The site on this DUF2293 domain-containing protein from Hyphomicrobiales posed a mixed chemical problem. Its largely helical surface set aromatic and aliphatic side chains among several aspartates, so a binder had to cover greasy rings while leaving the nearby carboxylates with water or a polar partner. The binder was a nanobody of 120 residues, and both chains are numbered sequentially here, without an antibody numbering scheme. Nothing was measured in a laboratory: every structure and effect came from computational prediction.

Target sequence: MTTKRQQAIAKALTSTIPRVPYFDAEAIRGAAGSRRMRDLPPATALWLAAVAYIRHAHTDYDTLLDDGYGRDAARFFVVDAINDVLDRWGATRRLEPDATDEGDDLASGRIDDDQE

Starting nanobody: ELQLVESGGGLVQAGGSLTVSCAASGRVSGIGNMGWSRQAPGKERELVAGITSEGSLKYADTVKGRFTISRDNAKNTLYLQMNSLKPEDTAMYYCAYMAKLFTGVDTIYWGQGTQVTVSG

Predicted complex (target, then binder):
């Protein structure tokens, strides 16, 4: 049932966000194990999936996009909210305010997929 | 709860300068990233300039070297100094603050905008 890659992703999740709630952890593992991320190292895939998940599920990011803000503006304004969630989940890493968003696009599928 | 009021917009000739201001009032538990966005008709609202919670500055590539963001903490006012203005800078300019409420919830506050029109 569980592949070696799925096991590595699960290990990365536990080491990176040890206090993540069960429901959130399931969503993040699923995204990190997607075909879009298969060429990334498992720990990298887990991190990018976690950041993208938090942005969409635990911040106002999607509301800002629906209100007509561009992705750069929306991402800029929600960075602190993402890091607050990461802190609550015991994260070993932080999202830097000026980090590139290419990995986030891969995790969310926005570069290679159509829009909804 | 924050209230944001932009002012200082107007009509200016290309090559000219203008400063827009954003006065903030009210109470919140904390303030995160803040900045200026702009929206021209038919376009999405784009980030122009921002100040991070740590005090670092960010500018859109289209305004680097021409625009300067600054904040006066004593007056709770955010500024955008715009120099060497071009017709393509014409837009409604909005300030925004991400803030943490006393409940711990993060929320964003926007002003109603101030119009900047660059002619010529």
């Amino acid at each position: 049932m569980t592949t070696k890659r799925q096991q590595a992703i699960a290990k990365a999740l536990t080491s990176t966000i040890p206090r993540v709630p069960y429901f959130d952890a399931e969503a993040i593992r699923g995204a990190a194990g997607s075909r879009r991320m298969r060429d990334l190292p498992p720990a990298t895939a887990l991190w990018l999936a976690a950041v993208a998940y938090i942005r969409h599920a635990h911040t106002d990011y999607d509301t800002l996009l629906d209100d007509g803000y561009g992705r750069d503006a929306a991402r800029f304004f929600v960075v602190d909210a993402i890091n607050d969630v990461l802190d609550r989940w015991g994260a070993t890493r932080r999202l830097e305010p000026d980090a590139t968003d290419e990995g986030d696009d891969l995790a969310s599928g926005r570069i290679d997929d159509d829009q909804e | 709860e924050l209230q944001l009021v932009e002012s200082g917009g107007g009509l200016v000739q290309a090559g000219g300068s203008l400063t827009v201001s954003c006065a903030a009032s009210g109470r919140v538990s904390g303030i995160g990233n803040m900045g200026w966005s702009r929206q021209a008709p038919g376009k999405e609202r784009e980030l122009v300039a921002g100040i991070t919670s740590e005090g670092s500055l960010k500018y859109a590539d289209t305004v680097k070297g021409r625009f300067t963001i600054s904040r006066d903490n004593a007056k709770n006012t955010l500024y955008l100094q715009m120099n060497s203005l071009k017709p393509e800078d014409t837009a409604m300019y909005y300030c925004a603050y991400m803030a943490k409420l006393f409940t711990g919830v993060d929320t964003i506050y926007w002003g109603q905008g101030t119009q900047v029109t660059v002619s010529g």

In the starting model, nanobody Asn33, Leu47 and Lys58 lay against target Phe76, while Leu47, Ala96, Met98 and Ile108 surrounded target Phe77. Framework Arg45 hydrogen-bonded to the target loop from Gly68 to Gly70. On the acidic side, nanobody Asn33 and Ser53 hydrogen-bonded to target Asp80, and Lys100 paired with target Asp84. Each variant was made from the template, meaning the best design so far, and was compared with it.

The CDR2 replacement G50S appeared detrimental to predicted binding. Gly50 had only grazed target Phe76, and with serine there the nanobody could not be placed with confidence. There may have been little room for a side chain beside that ring.

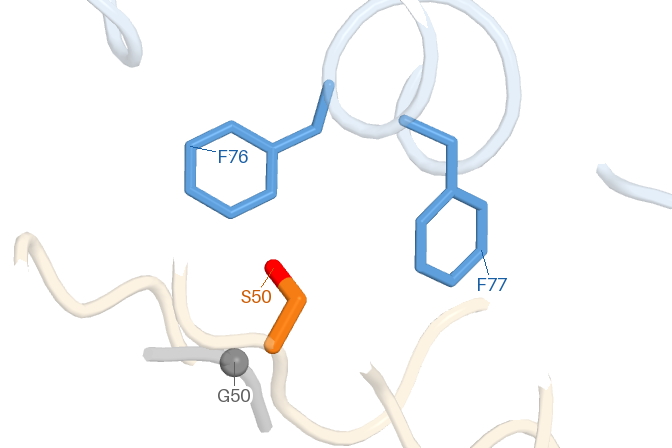
G50S is shown with target Phe76 and Phe77, with the old side chain in gray, the new one in orange and target residues in blue. These views use one predicted model apiece and draw its polar contacts as dashes; some don't hold up in repeat predictions, and the text doesn't count them.

Once I51P was introduced, the nanobody became a weaker binder in the prediction. Ile51 of CDR2 had made only glancing contact with target Phe76, yet the variant had no reliable docking position. Proline removes a backbone NH and restricts the chain, so I suspect it disturbed the local fold.

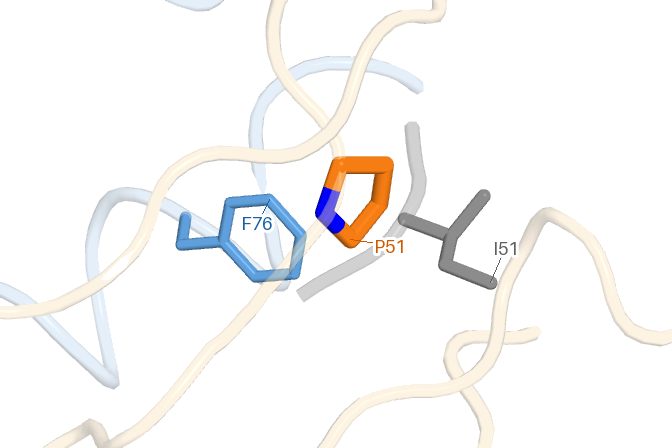
I51P is shown near target Phe76, with the variant laid onto the earlier design's pose.

Together, D106S, T107M and I108F in CDR3 rendered the nanobody more potent in modelled binding, and this variant became the template. Asp106 had sat close to the like charge of target Asp84, whereas serine hydrogen-bonded to it and kept the contact with target Ala81. Phe108 retained the isoleucine's contacts with target Leu64 and Phe77 and also reached Tyr69. Thr107 had brushed target Asp60, and methionine found no steady partner. Both charge relief and fuller packing were plausible causes, but this variant could not apportion the credit.

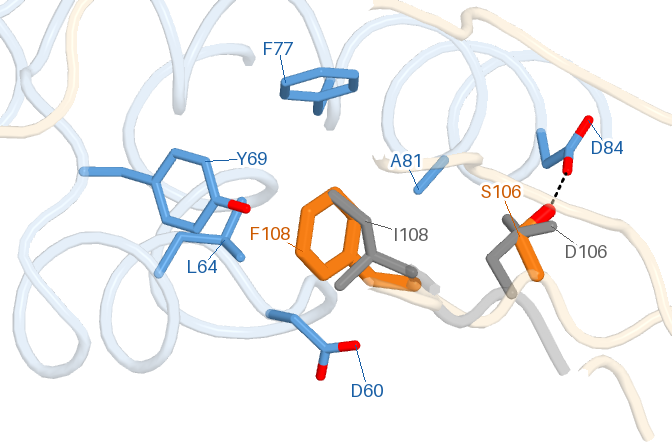
I108F and D106S are shown with target Leu64, Tyr69, Phe77, Ala81 and Asp84.

The combination of G32N, E54D and V105T appeared inconsequential for predicted binding and was not kept. In CDR1, Asn32 rested against target Asp80, which glycine had hardly reached, while nanobody positions 54 and 105 had no steady target contact before or after. Some packing against target Gly68, Val78 and Ala81 was lost elsewhere.

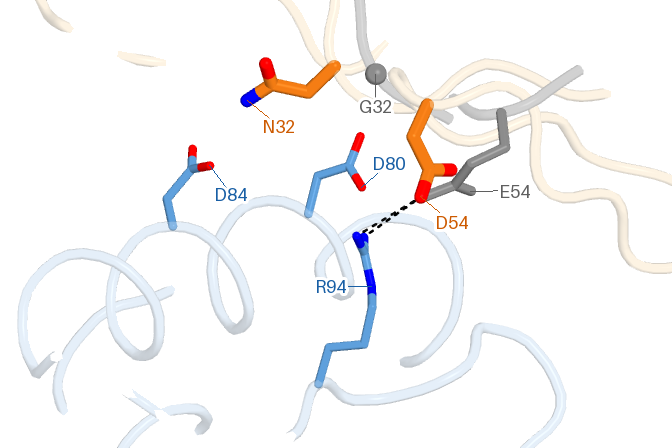
G32N and E54D are shown with target Asp80, Asp84 and Arg94.

With G32N introduced alone, the nanobody was predicted to bind neither more tightly nor more weakly, so the template stood. Asn32 again met target Asp80, and its neighbour Asn33 gained contact with target Phe77, but packing against target Gly68, Tyr69 and Val78 thinned. Those changes may have offset one another.

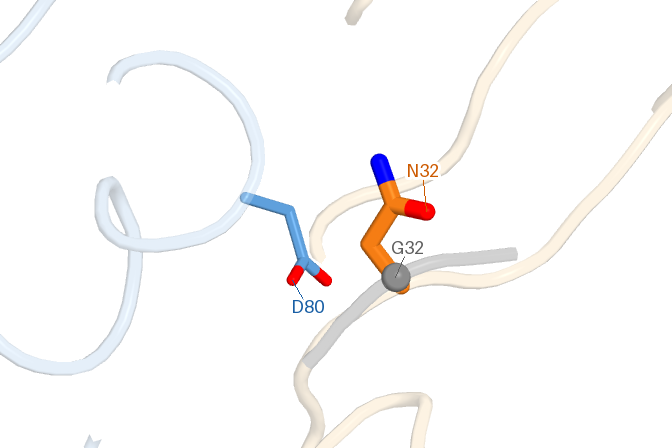
G32N is shown beside target Asp80.

G50L rendered the nanobody far less potent in modelled binding. Where glycine had skimmed target Phe76, leucine left no trustworthy arrangement of the complex. The penalty was larger than for serine, as one would expect if space at this position was scarce.

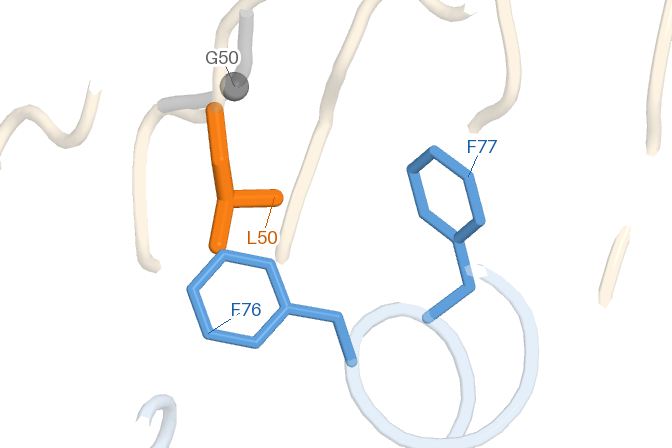
G50L is shown with target Phe76 and Phe77.

G35A in CDR1 appeared detrimental to computed binding. Glycine had lightly touched target Phe77, and the added methyl pressed against both Phe76 and Phe77. The nanobody shifted, gaining some contacts but losing the backbone hydrogen bond from its Asn33 to target Asp80, along with packing at target Tyr69 and Gly70. I read the methyl as a wedge between surfaces that already fitted.

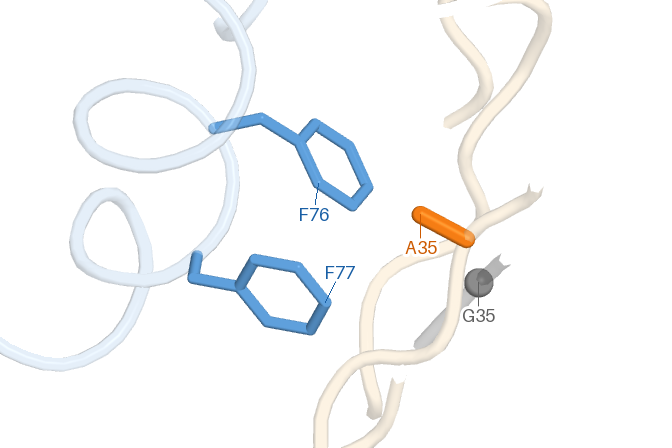
G35A is shown with target Phe76 and Phe77.

Once F108V was introduced, the nanobody became a weaker predicted binder. Valine still reached target Leu64, Tyr69 and Phe77, but presumably filled the space between them less completely than phenylalanine. The backbone hydrogen bond between nanobody Arg45 and target Gly68 also disappeared, among other changes along that loop. Phe108 stayed.

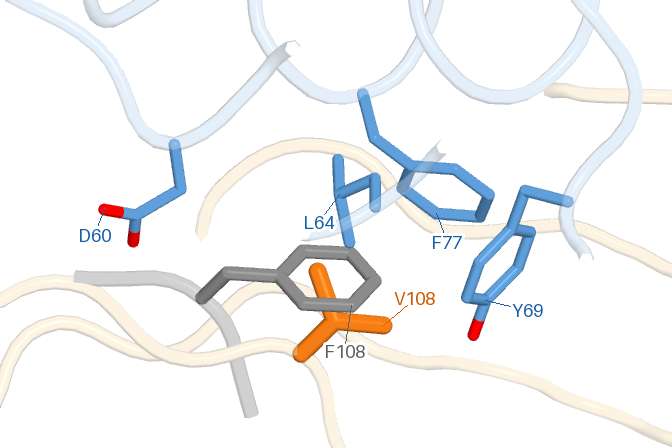
F108V is shown among target Asp60, Leu64, Tyr69 and Phe77.

I51D left the nanobody neither more nor less potent in modelled binding and was not carried forward. Aspartate, like isoleucine, only skirted target Phe76. Nearby, nanobody Thr52 gained contact with that ring, while Glu54 approached the like charge of target Glu96. Tolerance of so different a side chain suggested that proline's penalty had come from the backbone.

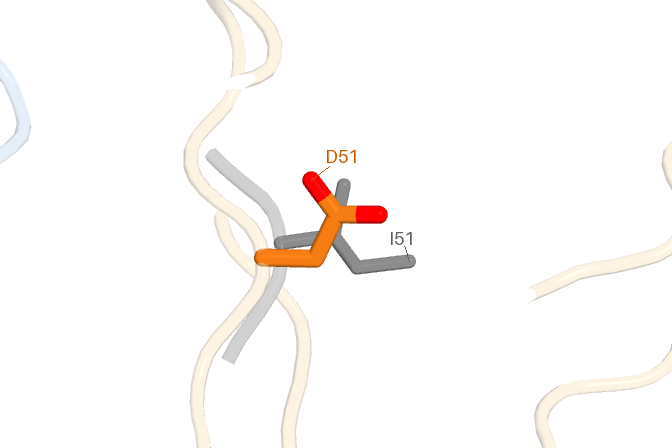
I51D is shown with no target residue close enough to be drawn.

K100H in CDR3 appeared harmful to predicted binding. Lysine had formed a salt bridge with target Asp84, whereas histidine made no lasting target contact, and packing along the target's Gly68 to Gly70 loop also changed. Being shorter and mostly uncharged, histidine was probably a poor partner for that carboxylate.

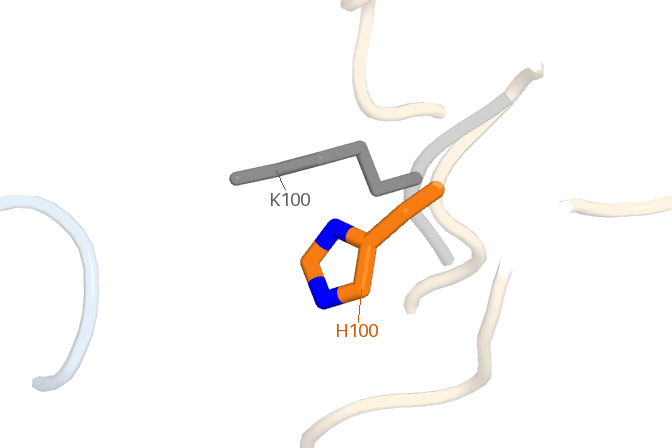
K100H is shown with the old binder laid onto the new pose and no target residue close enough to be drawn.

With M98W in place, the nanobody became a far weaker binder by computation. Met98 of CDR3 had lain against target Val78, and the variant could not be docked convincingly. A rigid indole may not have fitted where the slender, flexible methionine did.

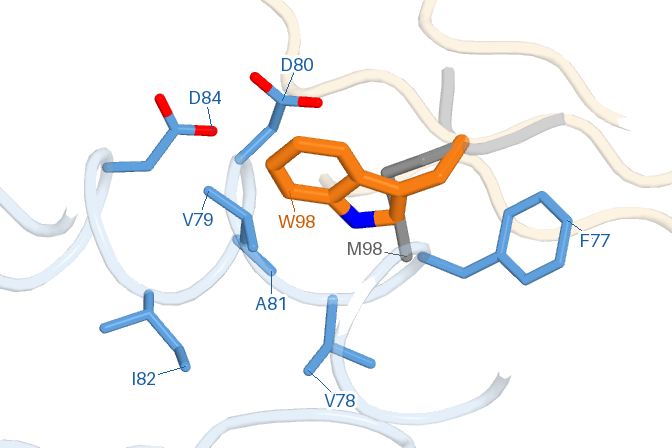
M98W is shown with target Phe77 through Ile82 and Asp84, with the variant laid onto the earlier design's pose.

G32Y, G35R and F108Y together rendered the nanobody much less potent in predicted binding. The glycines had grazed target Asp80 and Phe77, respectively, and Phe108 had nestled among target Leu64, Tyr69 and Phe77. The new complex was too uncertain to interpret. Arg35 was my suspect, since even alanine had been costly there, but none of these replacements was tested alone.

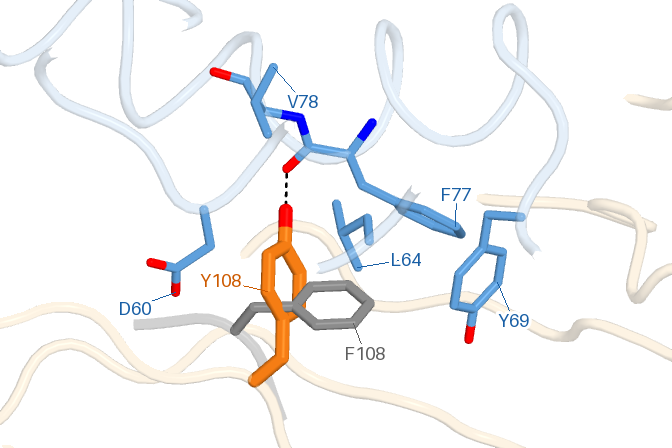
F108Y is shown with target Asp60, Leu64, Tyr69, Phe77 and Val78.

G32H appeared to make no real difference to computed binding. Histidine leaned on target Asp80 more fully than glycine had, while nanobody Arg45 lost its packing against target Gly68. As with asparagine, extra contact here brought no evident advantage, and Gly32 remained.

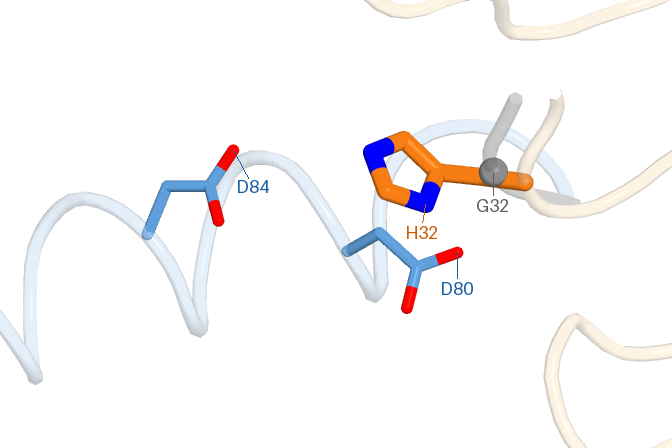
G32H is shown with target Asp80 and Asp84.

Once M34I was introduced in CDR1, the nanobody became a tighter predicted binder and took over as the template. Both methionine and isoleucine made only marginal contact with target Phe76 and Phe77. Elsewhere, nanobody Ser106 lost its packing against target Ala81 and its hydrogen bond to Asp84, and Arg45 eased off target Gly68. The contacts did not explain the gain, although the branched side chain might have steadied CDR1 from within.

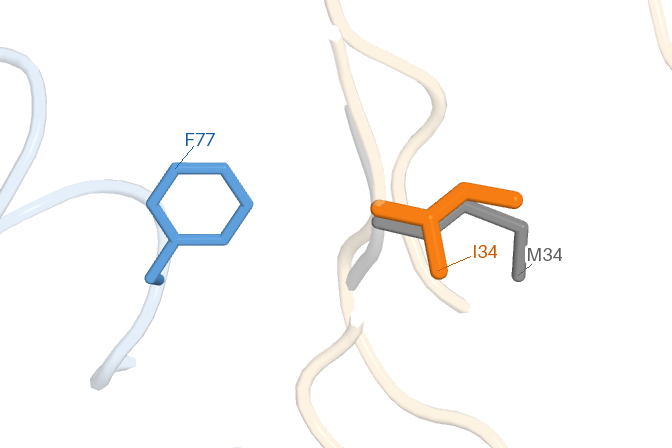
M34I is shown near target Phe77.

F102Y rendered the nanobody neither more nor less potent in the binding prediction, and it was set aside. Neither ring at this CDR3 position held steady contact with the target, so the added hydroxyl apparently had nothing to engage.

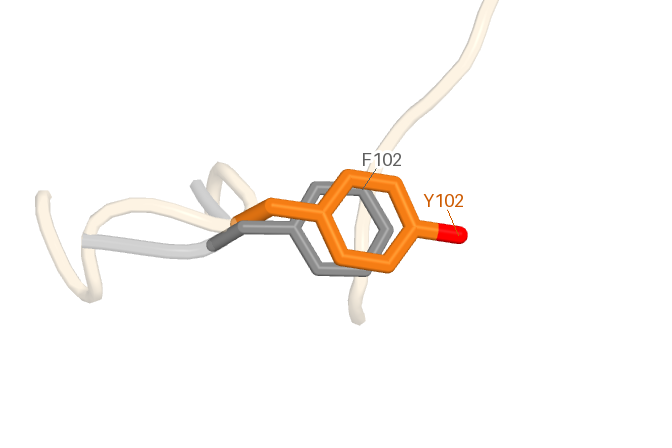
F102Y is shown with no target residue near enough to be drawn.

A96L in CDR3 appeared severely detrimental to modelled binding. Alanine had sat against target Phe77, and leucine extended to target Tyr69 as well. Nanobody Phe108 lost that tyrosine and met target Asp60 instead, although Ser106 regained its hydrogen bond to target Asp84. The leucine seemed to have crowded Phe108 out of a favorable aromatic contact.

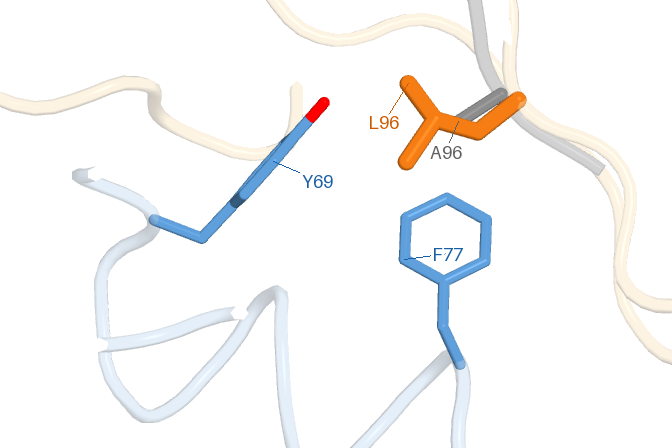
A96L is shown with target Tyr69 and Phe77.

With S106W introduced, the nanobody was predicted to bind more tightly, and the replacement joined the template. By this stage serine had only faint contact with target Asp60, Ala81 and Asp84, whereas tryptophan lay across Asp80 and Ala81. The broad indole probably covered more of the helix, without bringing back the negative charge of the original aspartate.

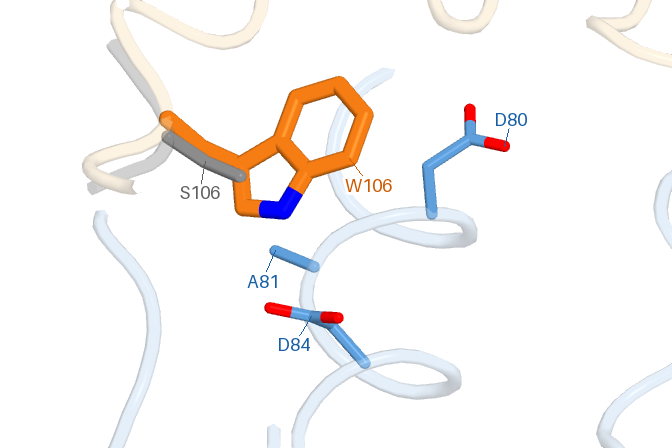
S106W is shown with target Asp80, Ala81 and Asp84.

N33I in CDR1 rendered the nanobody less potent in computed binding. Isoleucine kept the backbone hydrogen bond to target Asp80 and touched Phe76, Phe77 and Asp80, but it could not reproduce asparagine's hydrogen bond to the Phe76 backbone. That directional bond seemed to be worth more than the added packing.

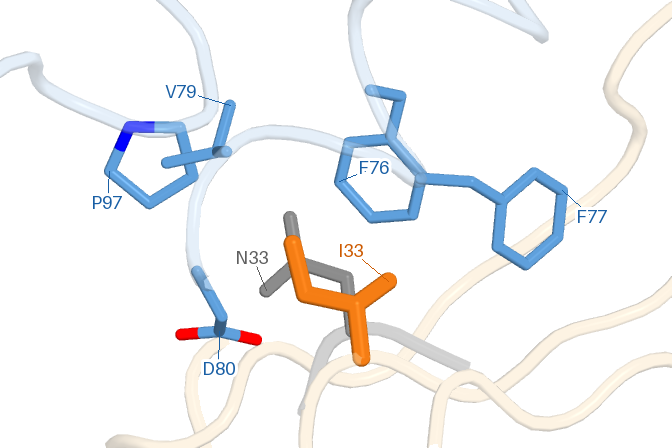
N33I is shown with target Phe76, Phe77, Val79, Asp80 and Pro97.

The CDR2 combination I51E, E54N and K58L appeared inconsequential for predicted binding and was not adopted. Position 51 still only brushed target Phe76, and position 54 gave up a faint contact with target Pro97. Leu58 lay against target Phe76 as lysine had, suggesting that this contact relied on hydrocarbon more than charge.

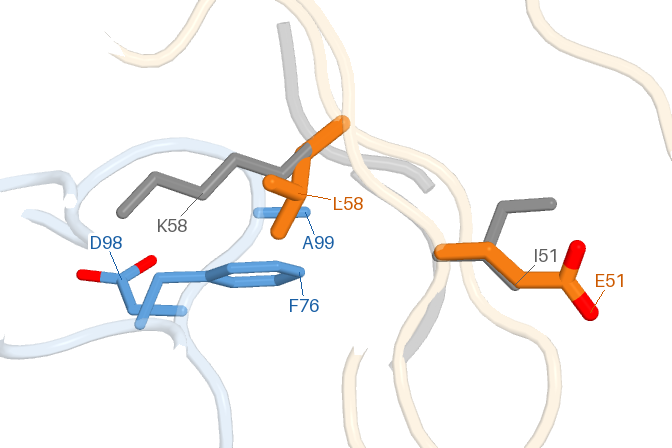
K58L and I51E are shown with target Phe76, Asp98 and Ala99.

The best design was therefore the S106W variant, which differed from the start by M34I, D106W, T107M and I108F. It ranked far above the starting nanobody, and its interface was predicted with confidence.

Final nanobody: ELQLVESGGGLVQAGGSLTVSCAASGRVSGIGNIGWSRQAPGKERELVAGITSEGSLKYADTVKGRFTISRDNAKNTLYLQMNSLKPEDTAMYYCAYMAKLFTGVWMFYWGQGTQVTVSG

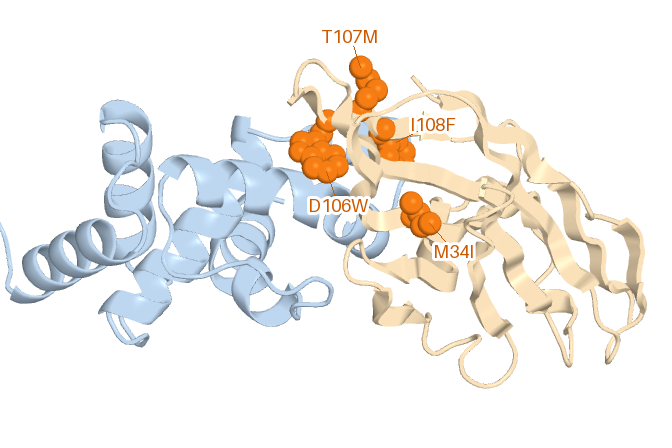
The whole final complex is shown with the target in pale blue, the binder in pale orange and the side chains that differ from the start as orange spheres.

Overall, the predictions favored a close hydrophobic fit around target Phe76 and Phe77, bordered by specific polar bonds. On the nanobody, that meant glycines at 35 and 50, a small Ala96, a flexible Met98, and phenylalanine at 108 to span target Leu64, Tyr69 and Phe77. They favored the amide of Asn33 for the target backbone, the long cation of Lys100 for target Asp84, tryptophan at 106 over target Asp80 and Ala81, and, for less clear reasons, isoleucine at 34. Nanobody Arg45, Leu47 and Ser53 also carried contacts but were never varied, while positions 32, 54, 58, 102 and 105 accepted some changes without benefit. The replacements to avoid were proline at 51, a small valine at 108, those that removed the polar bonds at 33 or 100, and added bulk at 35, 50, 96 or 98, where the target appeared to leave little room.